# Mutating a minibinder against a DUF2794 domain-containing protein

The target was the DUF2794 domain-containing protein from Futiania mangrovii.

Target sequence: MEESTPIPFLARAAAAAPAAARQAPPPITSFDRRELAQILRIYGQMVAAGEWRDYAIDCLSDRAVFSVFRRTSETPLYRIVKEPRFARRQGAFAVMTGTGHMLKRGRELAGVLKVLERKALKVLDGAD

Starting binder sequence: GLEEAFERLVDAQANLIDVLKSHEPTSQRIAVDVDGHRVTVDLEAGGDVEFDATSRRAQRELTAAVAEFLRELRRALQ

A model of the two together, with the target as the first chain:
Amino acid sequence: MEESTPIPFLARAAAAAPAAARQAPPPITSFDRRELAQILRIYGQMVAAGEWRDYAIDCLSDRAVFSVFRRTSETPLYRIVKEPRFARRQGAFAVMTGTGHMLKRGRELAGVLKVLERKALKVLDGAD
Amino acid sequence: GLEEAFERLVDAQANLIDVLKSHEPTSQRIAVDVDGHRVTVDLEAGGDVEFDATSRRAQRELTAAVAEFLRELRRALQ
């Protein structure tokens, strides 16, 4: 397991990259706008139902994680993960429980999020 | 209305991430707390760091967007 140092860009690589490499973005994985829209729509539904409150987004070199919480507890209710290294295998997107159990993985975020959409529908029906 | 507030929330969140990704050399963590809802964005495993006016503006825009979204959501539930 490897993590970025506290000063990754101050510790420049000894060998200078070719000119073409100067165009490479920082090695950070993030959700783009379309992905955020899909996630935040479910977040809004679950907030309306009183089930979710806080969220956190972590953008790391190898993945992006959208964690949702009922409160600022240490254990999120769910994590929505984007891992590009799996894009050509089981798919880059996953939904996990807060303890790390995988509920669904897939190539399309919308498909993976259906597990959360079914939970949101159950909550809204129960709010009656 | 609610759809407009939602689109502004998505835009503000996406913009904050893009602003933070453009920063070097520091890891960054930004948090907003609006009406008891806490939103955090963390790039790398960093701690709290000072950030510039562009990052502060993006944070303020997210704060306003979250506030407006929560307000419109409550209105829609009445």
């Amino acid at each position: 397991m490897e993590e970025s140092t506290p000063i990754p860009f101050l510790a420049r690589a000894a060998a200078a990259a070719p000119a073409a490499a100067r165009q490479a973005p920082p090695p950070i994985t993030s959700f783009d706008r379309r992905e955020l829209a899909q996630i935040l729509r479910i977040y809004g539904q679950m907030v309306a139902a009183g089930e979710w409150r806080d969220y956190a987004i972590d953008c790391l070199s190898d993945r992006a994680v959208f964690s949702v919480f009922r409160r600022t507890s240490e254990t999120p209710l769910y994590r929505i993960v984007k891992e590009p290294r799996f894009a050509r295998r089981q798919g880059a997107f996953a939904v996990m429980t807060g303890t790390g159990h995988m509920l669904k993985r897939g190539r399309e975020l919308a498909g993976v999020l259906k597990v959360l959409e079914r939970k949101a529908l159950k909550v809204l029906d129960g709010a009656d | 209305g609610l759809e407009e507030a939602f689109e502004r929330l998505v835009d503000a969140q996406a913009n904050l991430i893009d602003v933070l990704k453009s920063h070097e050399p520091t890891s960054q963590r930004i948090a907003v707390d609006v009406d008891g809802h806490r939103v955090t964005v963390d790039l790398e495993a960093g701690g709290d760091v000072e950030f510039d006016a562009t990052s502060r503006r993006a944070q303020r825009e997210l704060t306003a967007a979250v506030a407006e979204f929560l307000r419109e959501l409550r209105r829609a539930l009445q």

All structures and binding effects described here were computed, so however plausible they seem, they are predictions and not measurements.

## 1. Asn15Arg

The starting binder served as the first template, the best design so far against which each variant was compared. Its Asn15, on the first helix, had no steady contact with the target. With Asn15Arg, predicted affinity stayed about level, and the mutation was set aside. Arginine found no lasting partner either, so its extra length and charge probably had nothing to act on.

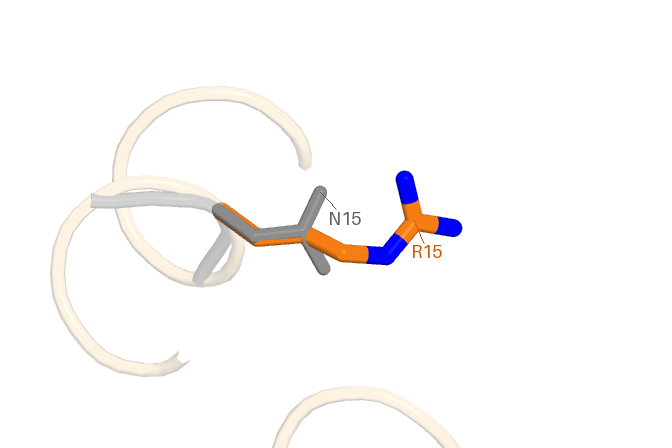
Asn15Arg, with the old side chain in gray and the new one in orange; target residues, blue in these close-ups, are too distant to appear. These views use one predicted model apiece and draw its polar contacts as dashes; some don't hold up in repeat predictions, and the text doesn't count them.

## 2. Ala14Glu

Binder Ala14, also on the first helix, rested against target Arg33. Replacing it with glutamate made little difference to predicted affinity, and the template was retained. Glu14 touched both Arg33 and Leu36 of the target but formed no salt bridge. Placing opposite charges near each other does not ensure that they pair.

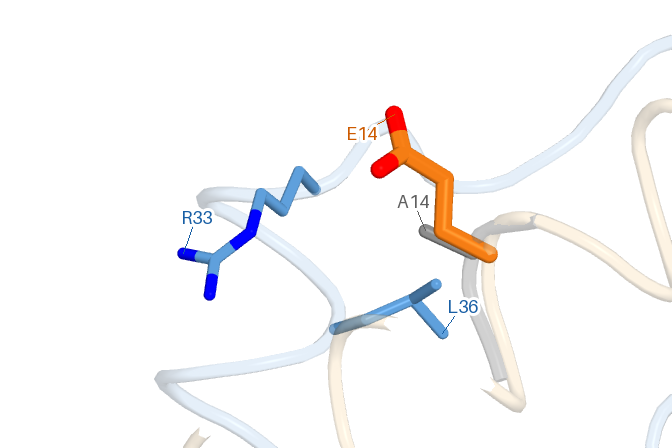
Ala14Glu with target Arg33 and Leu36.

## 3. Asp42Ala

On the binder's second strand, Asp42 made backbone hydrogen bonds with target Ile57 and Cys59, while its side chain lay near the similarly charged target Asp58. Predicted affinity held steady with Asp42Ala, which was not adopted. Alanine kept the backbone bonds and removed the like-charge pairing. Any repulsion had probably been mild, as it often is where water screens the charges.

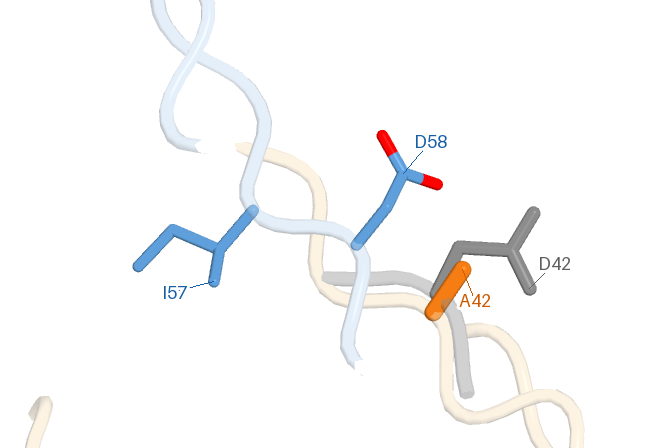
Asp42Ala with target Ile57 and Asp58.

## 4. Glu24Asp

Glu24 sat in a binder loop without a steady target partner. Shortening it to aspartate left predicted affinity much the same and the template in place. Asp24 was equally unengaged, and a new contact between binder Val10 and target Leu36 brought no evident benefit.

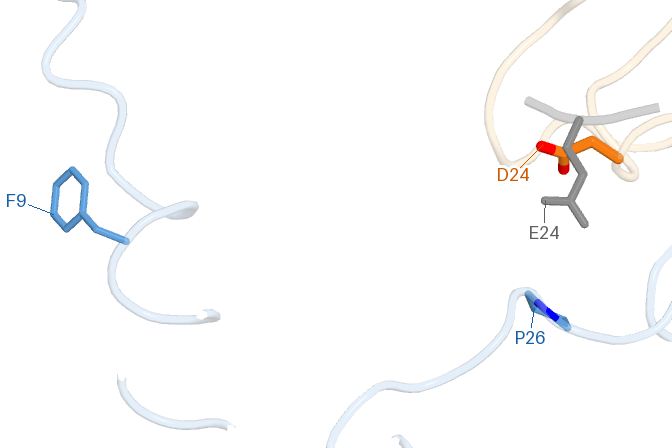
Glu24Asp with target Phe9 and Pro26.

## 5. Arg38Gln

Arg38, on the binder's second strand, lay against target Asp54 and Thr72, with hydrogen bonds involving the backbone to Asp54 and Tyr55. Arg38Gln produced no appreciable change in predicted affinity and was dropped. Glutamine preserved those bonds and the packing on Asp54, although it lost Thr72, and binder His37 lost target Val47. The positive charge therefore seemed dispensable.

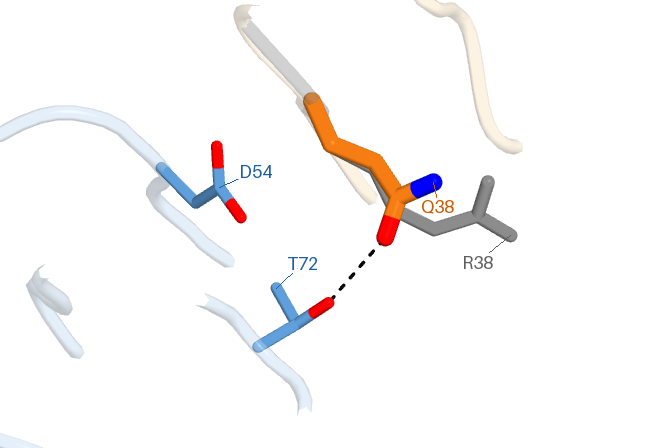
Arg38Gln with target Asp54 and Thr72.

## 6. Thr40Ile

Further along that strand, binder Thr40 paired through its backbone with target Tyr55 and Ile57 and leaned on Ala56. Predicted affinity neither rose nor fell appreciably with isoleucine, so threonine stayed. The pose shifted, and Ile40 added target Thr72 to the existing contacts. Both residues are beta-branched and suit strands, which may explain why they were interchangeable.

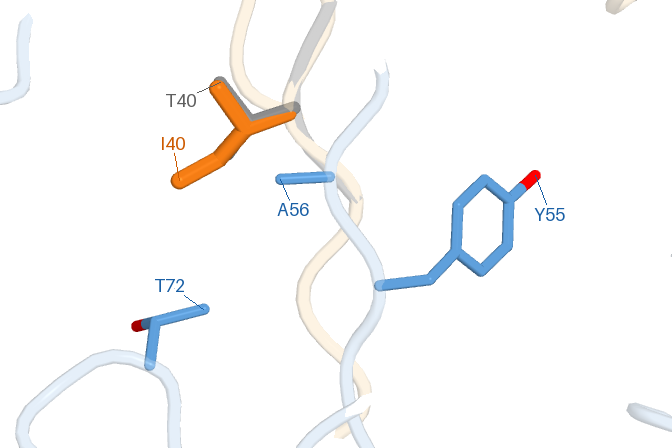
Thr40Ile with target Tyr55, Ala56 and Thr72, the old binder laid onto the new pose.

## 7. Phe69Tyr

Phe69, on the binder's second helix, covered target Gly44, whose lack of a side chain leaves room for a ring. The tyrosine variant matched the template in predicted affinity and did not replace it. Tyr69 still covered Gly44, with no hydrogen bond to the target from its hydroxyl. Elsewhere, binder Leu9 met target Leu40, while binder Gln13 stopped packing against target Tyr55.

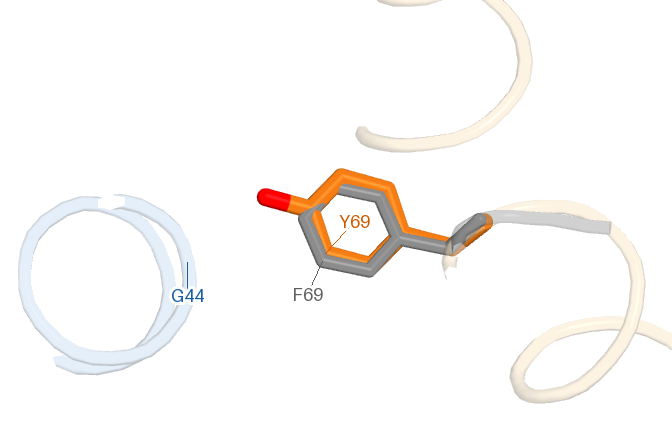
Phe69Tyr with target Gly44.

## 8. Gln13Phe

From the first helix, binder Gln13 nestled among target Leu36, Leu40, Tyr55 and Ile57 and hydrogen-bonded to Tyr55. With Gln13Phe, predicted affinity fell sharply, and the variant was rejected. Phenylalanine still touched Leu40, Tyr55 and Ile57 but lost Leu36 and the hydrogen bond. Although this site was largely hydrophobic, it apparently suited a slim, flexible side chain with a polar tip better than a rigid ring.

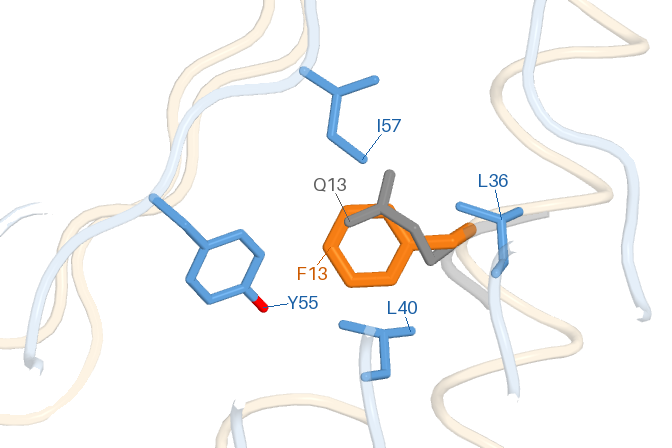
Gln13Phe with target Leu36, Leu40, Tyr55 and Ile57.

## 9. His37Ile

His37, in the binder loop before the second strand, touched target Val47 and Arg53. Isoleucine gave about the same predicted affinity and was not carried forward. It kept only the Arg53 contact, suggesting that the contact with Val47 had contributed little.

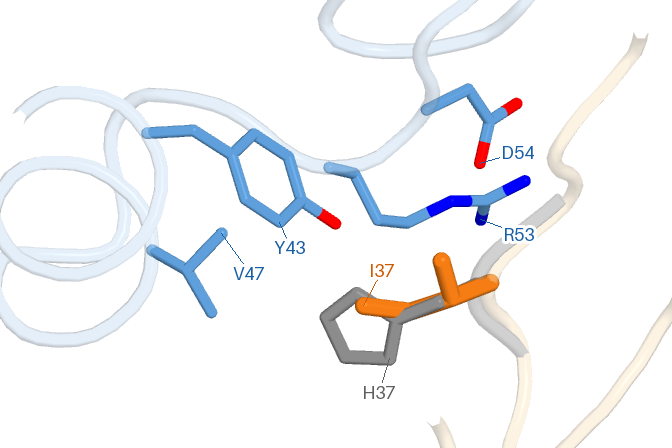
His37Ile with target Tyr43, Val47, Arg53 and Asp54.

## 10. Glu3Asp

Near the start of the first helix, binder Glu3 formed a salt bridge with target Arg41. Glu3Asp scarcely moved predicted affinity, so the template stood. The shorter aspartate no longer held any target residue. The bridge was probably worth little, as is common for exposed ion pairs at the rim of an interface.

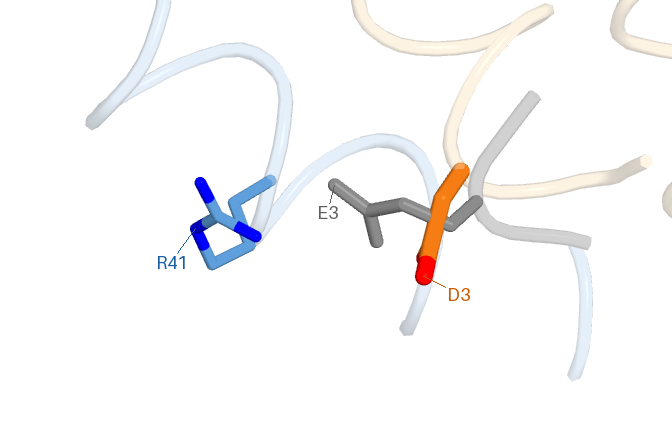
Glu3Asp with target Arg41.

## 11. Arg38Asp

This mutation placed aspartate at binder position 38, where arginine lay against target Asp54 and Thr72 and paired with the Tyr55 backbone. Predicted affinity rose, and the variant became the template.

Asp38 itself had no steady target contact. The pose changed, and the binder's first strand now lay along the target strand. Binder Thr26 made a backbone pairing with target Cys59, Ser27 hydrogen-bonded to target Asp58, and Leu9 met target Leu40. In exchange, binder Lys21 and Gly36 lost their bonds to target Ser30 and Arg53, respectively, and Gln13 stopped packing against Tyr55.

Since glutamine had made no difference, removing the positive charge was unlikely to be the whole reason. A negative charge beside target Asp54 may have disfavored the old arrangement and let a better one emerge.

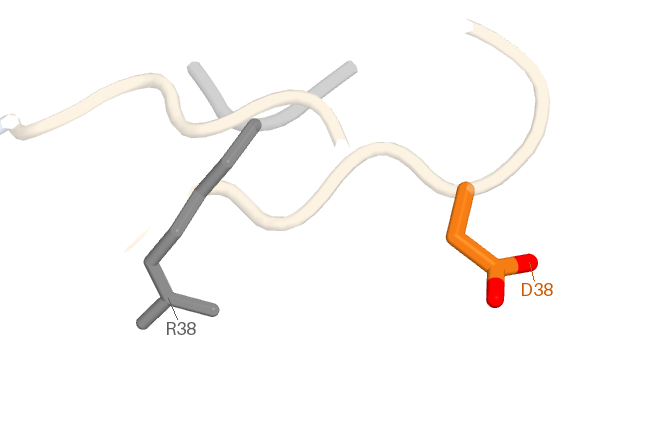
Arg38Asp, with the old binder laid onto the new pose and no target residue near enough to show.

## 12. Val32Ile

In the new template, Val32 on the binder's first strand touched target Arg53 and made a backbone hydrogen bond to Asp54. Predicted affinity fell with Val32Ile, and valine was kept. Ile32 lost steady contact as the pose shifted, and binder residues 26 to 28 lost their hydrogen bonds to the target strand. New contacts from binder Val10 and Lys21 did not compensate. Even one extra carbon may have been enough to unsettle the strand pairing.

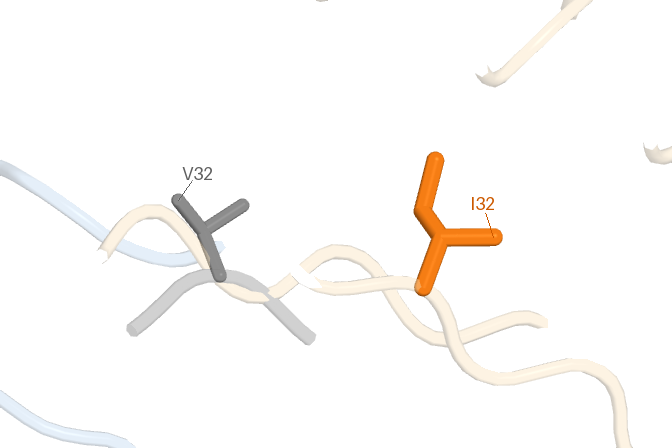
Val32Ile, with the old binder laid onto the new pose and no target residue in range.

## 13. Val66Gly

Val66, on the binder's second helix, only grazed target Tyr55. Glycine caused a steep fall in predicted affinity and was discarded. Position 66 lost its contact, the pose moved, and the target contacts gained by binder Leu9, Thr26 and Ser27 disappeared, though binder Leu43 met target Cys59. So light a touch hardly explained the loss. More likely, valine supported the binder's own fold, while glycine left a cavity and weakened the helix.

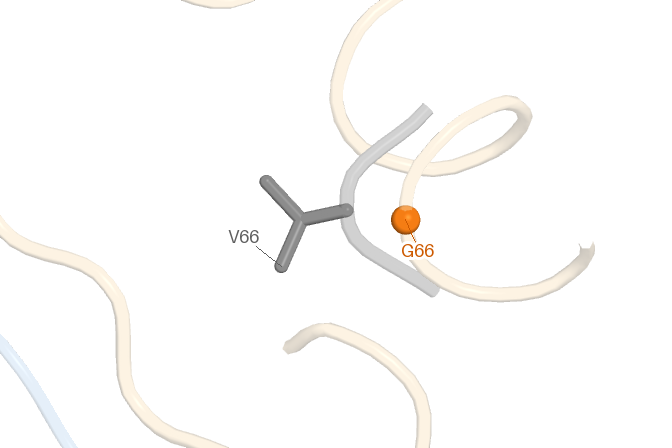
Val66Gly, with the old binder laid onto the new pose and no target residue close by.

## 14. Leu77Gly

At the end of the same helix, binder Leu77 rested on target Ala48. Predicted affinity was essentially unchanged by Leu77Gly, and the template remained. The contact vanished, but it had probably been peripheral. Helix ends often fray anyway, so they tend to tolerate glycine better than the middle does.

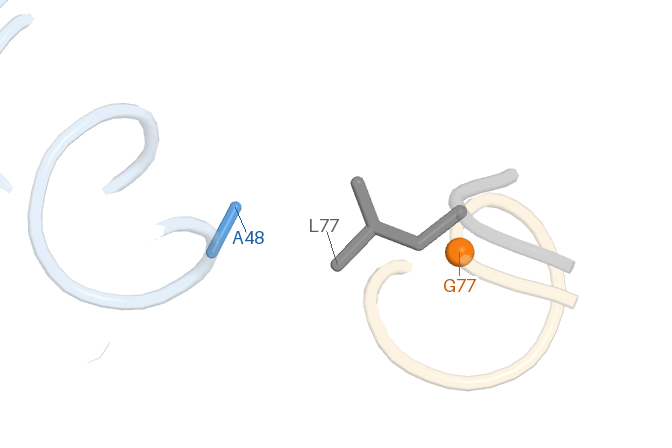
Leu77Gly with target Ala48.

## 15. Leu73Val

One turn earlier, binder Leu73 spanned target Gly44, Val47 and Ala48. The valine variant came out about even in predicted affinity and was not kept. Val73 reached only Ala48, suggesting that full coverage of this patch was not essential.

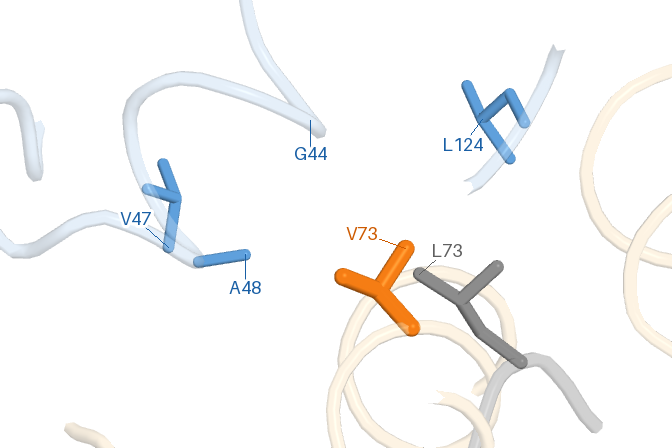
Leu73Val with target Gly44, Val47, Ala48 and Leu124.

## 16. Arg29Glu

Arg29, on the binder's first strand, lay against target Ala56. Reversing its charge made predicted affinity fall, so arginine stayed. Glu29 had no steady partner and the pose shifted. Binder Leu9, Thr26 and Ser27 lost their target contacts, while Val10, Gln13 and Lys21 regained earlier ones. The target strand carries Asp54 and Asp58, which plausibly repelled an acidic side chain here.

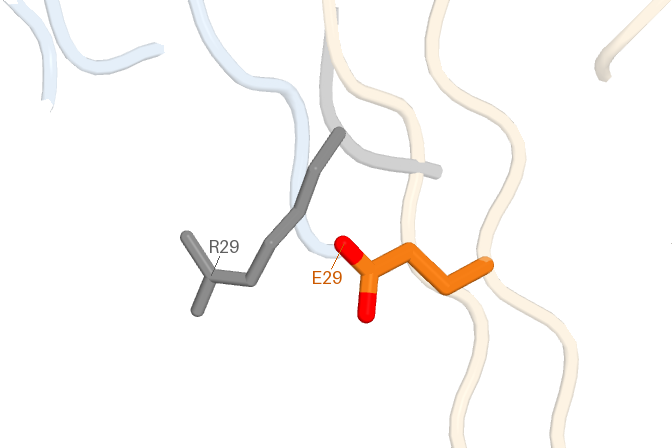
Arg29Glu, with the old binder laid onto the new pose and no target residue near enough to draw.

## 17. His37Asp

In the Arg38Asp template, the binder's loop residue His37 no longer had a steady target contact. With His37Asp, predicted affinity rose, and this variant took over as the template.

Asp37 made no steady contact either, but the pose shifted again. Binder Lys21 hydrogen-bonded to target Ser30, and both Lys21 and Gln28 touched target Ile28. The first strand slid along its partner: binder Gln28 now paired with target Cys59 instead of Ile57, and Thr26 and Ser27 lost their bonds. The contacts did not reveal how aspartate caused this. Isoleucine had been tried only in the earlier pose, so it offered no direct comparison.

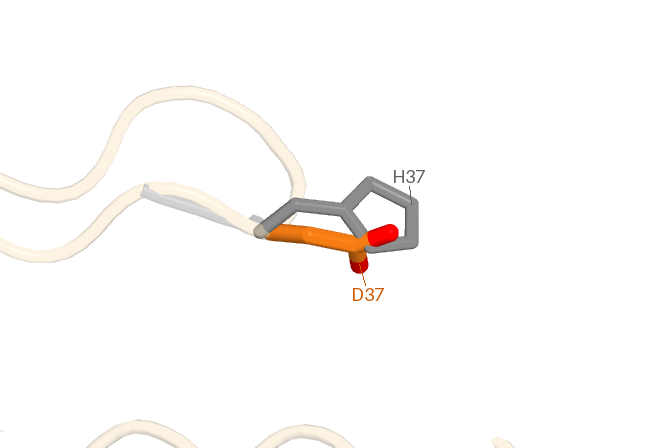
His37Asp, with no target residue close enough to be shown.

## 18. The final design and what the target wants

The best design carried Arg38Asp and His37Asp. Its predicted affinity was far above that of the starting binder, and its interface was modelled with confidence.

Final binder sequence: GLEEAFERLVDAQANLIDVLKSHEPTSQRIAVDVDGDDVTVDLEAGGDVEFDATSRRAQRELTAAVAEFLRELRRALQ

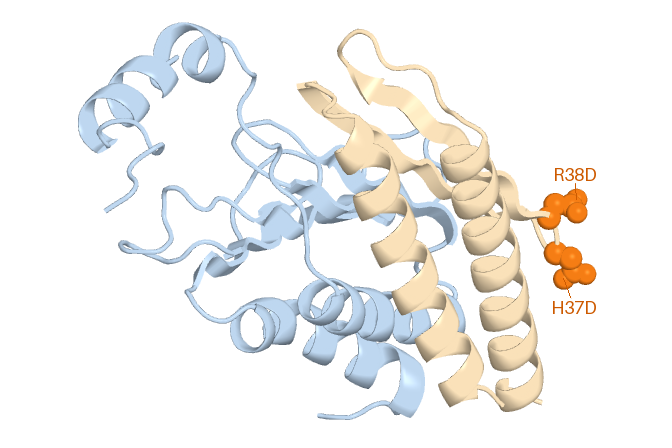
The final complex, with the target in pale blue, the binder in pale orange and the mutated side chains as orange spheres.

The predictions favored a binder that covered the target's helical face and paired with its exposed strand. On the binder's first helix, Phe6, Leu9, Val10 and Ile17 supplied hydrophobic cover for target Leu36, Ala37, Leu40 and Ile57. Binder Glu7 and Asp11 formed salt bridges with target Arg33, although neither was tested by mutation. Position 13 favored glutamine, which combined packing with a hydrogen bond to target Tyr55.

Along the strand, binder Gln28, Ile30 and Val32 paired through their backbones with target Cys59, Ile57 and Tyr55. Valine was preferred to isoleucine at 32, and arginine to glutamate at 29, where it ultimately formed a salt bridge with target Asp58. Aspartates at 37 and 38 favored this arrangement without steadily touching the target themselves. On the second helix, binder Phe69, Leu73 and Leu77 covered the patch around target Gly44, Val47 and Ala48, and each tolerated the single substitution tried.

The predictions argued most strongly against phenylalanine at binder position 13 and glycine at 66, and also against a negative charge at 29 or added bulk at 32. Small adjustments to peripheral contacts gained nothing, whereas both rises in predicted affinity came with a change in how the strands paired.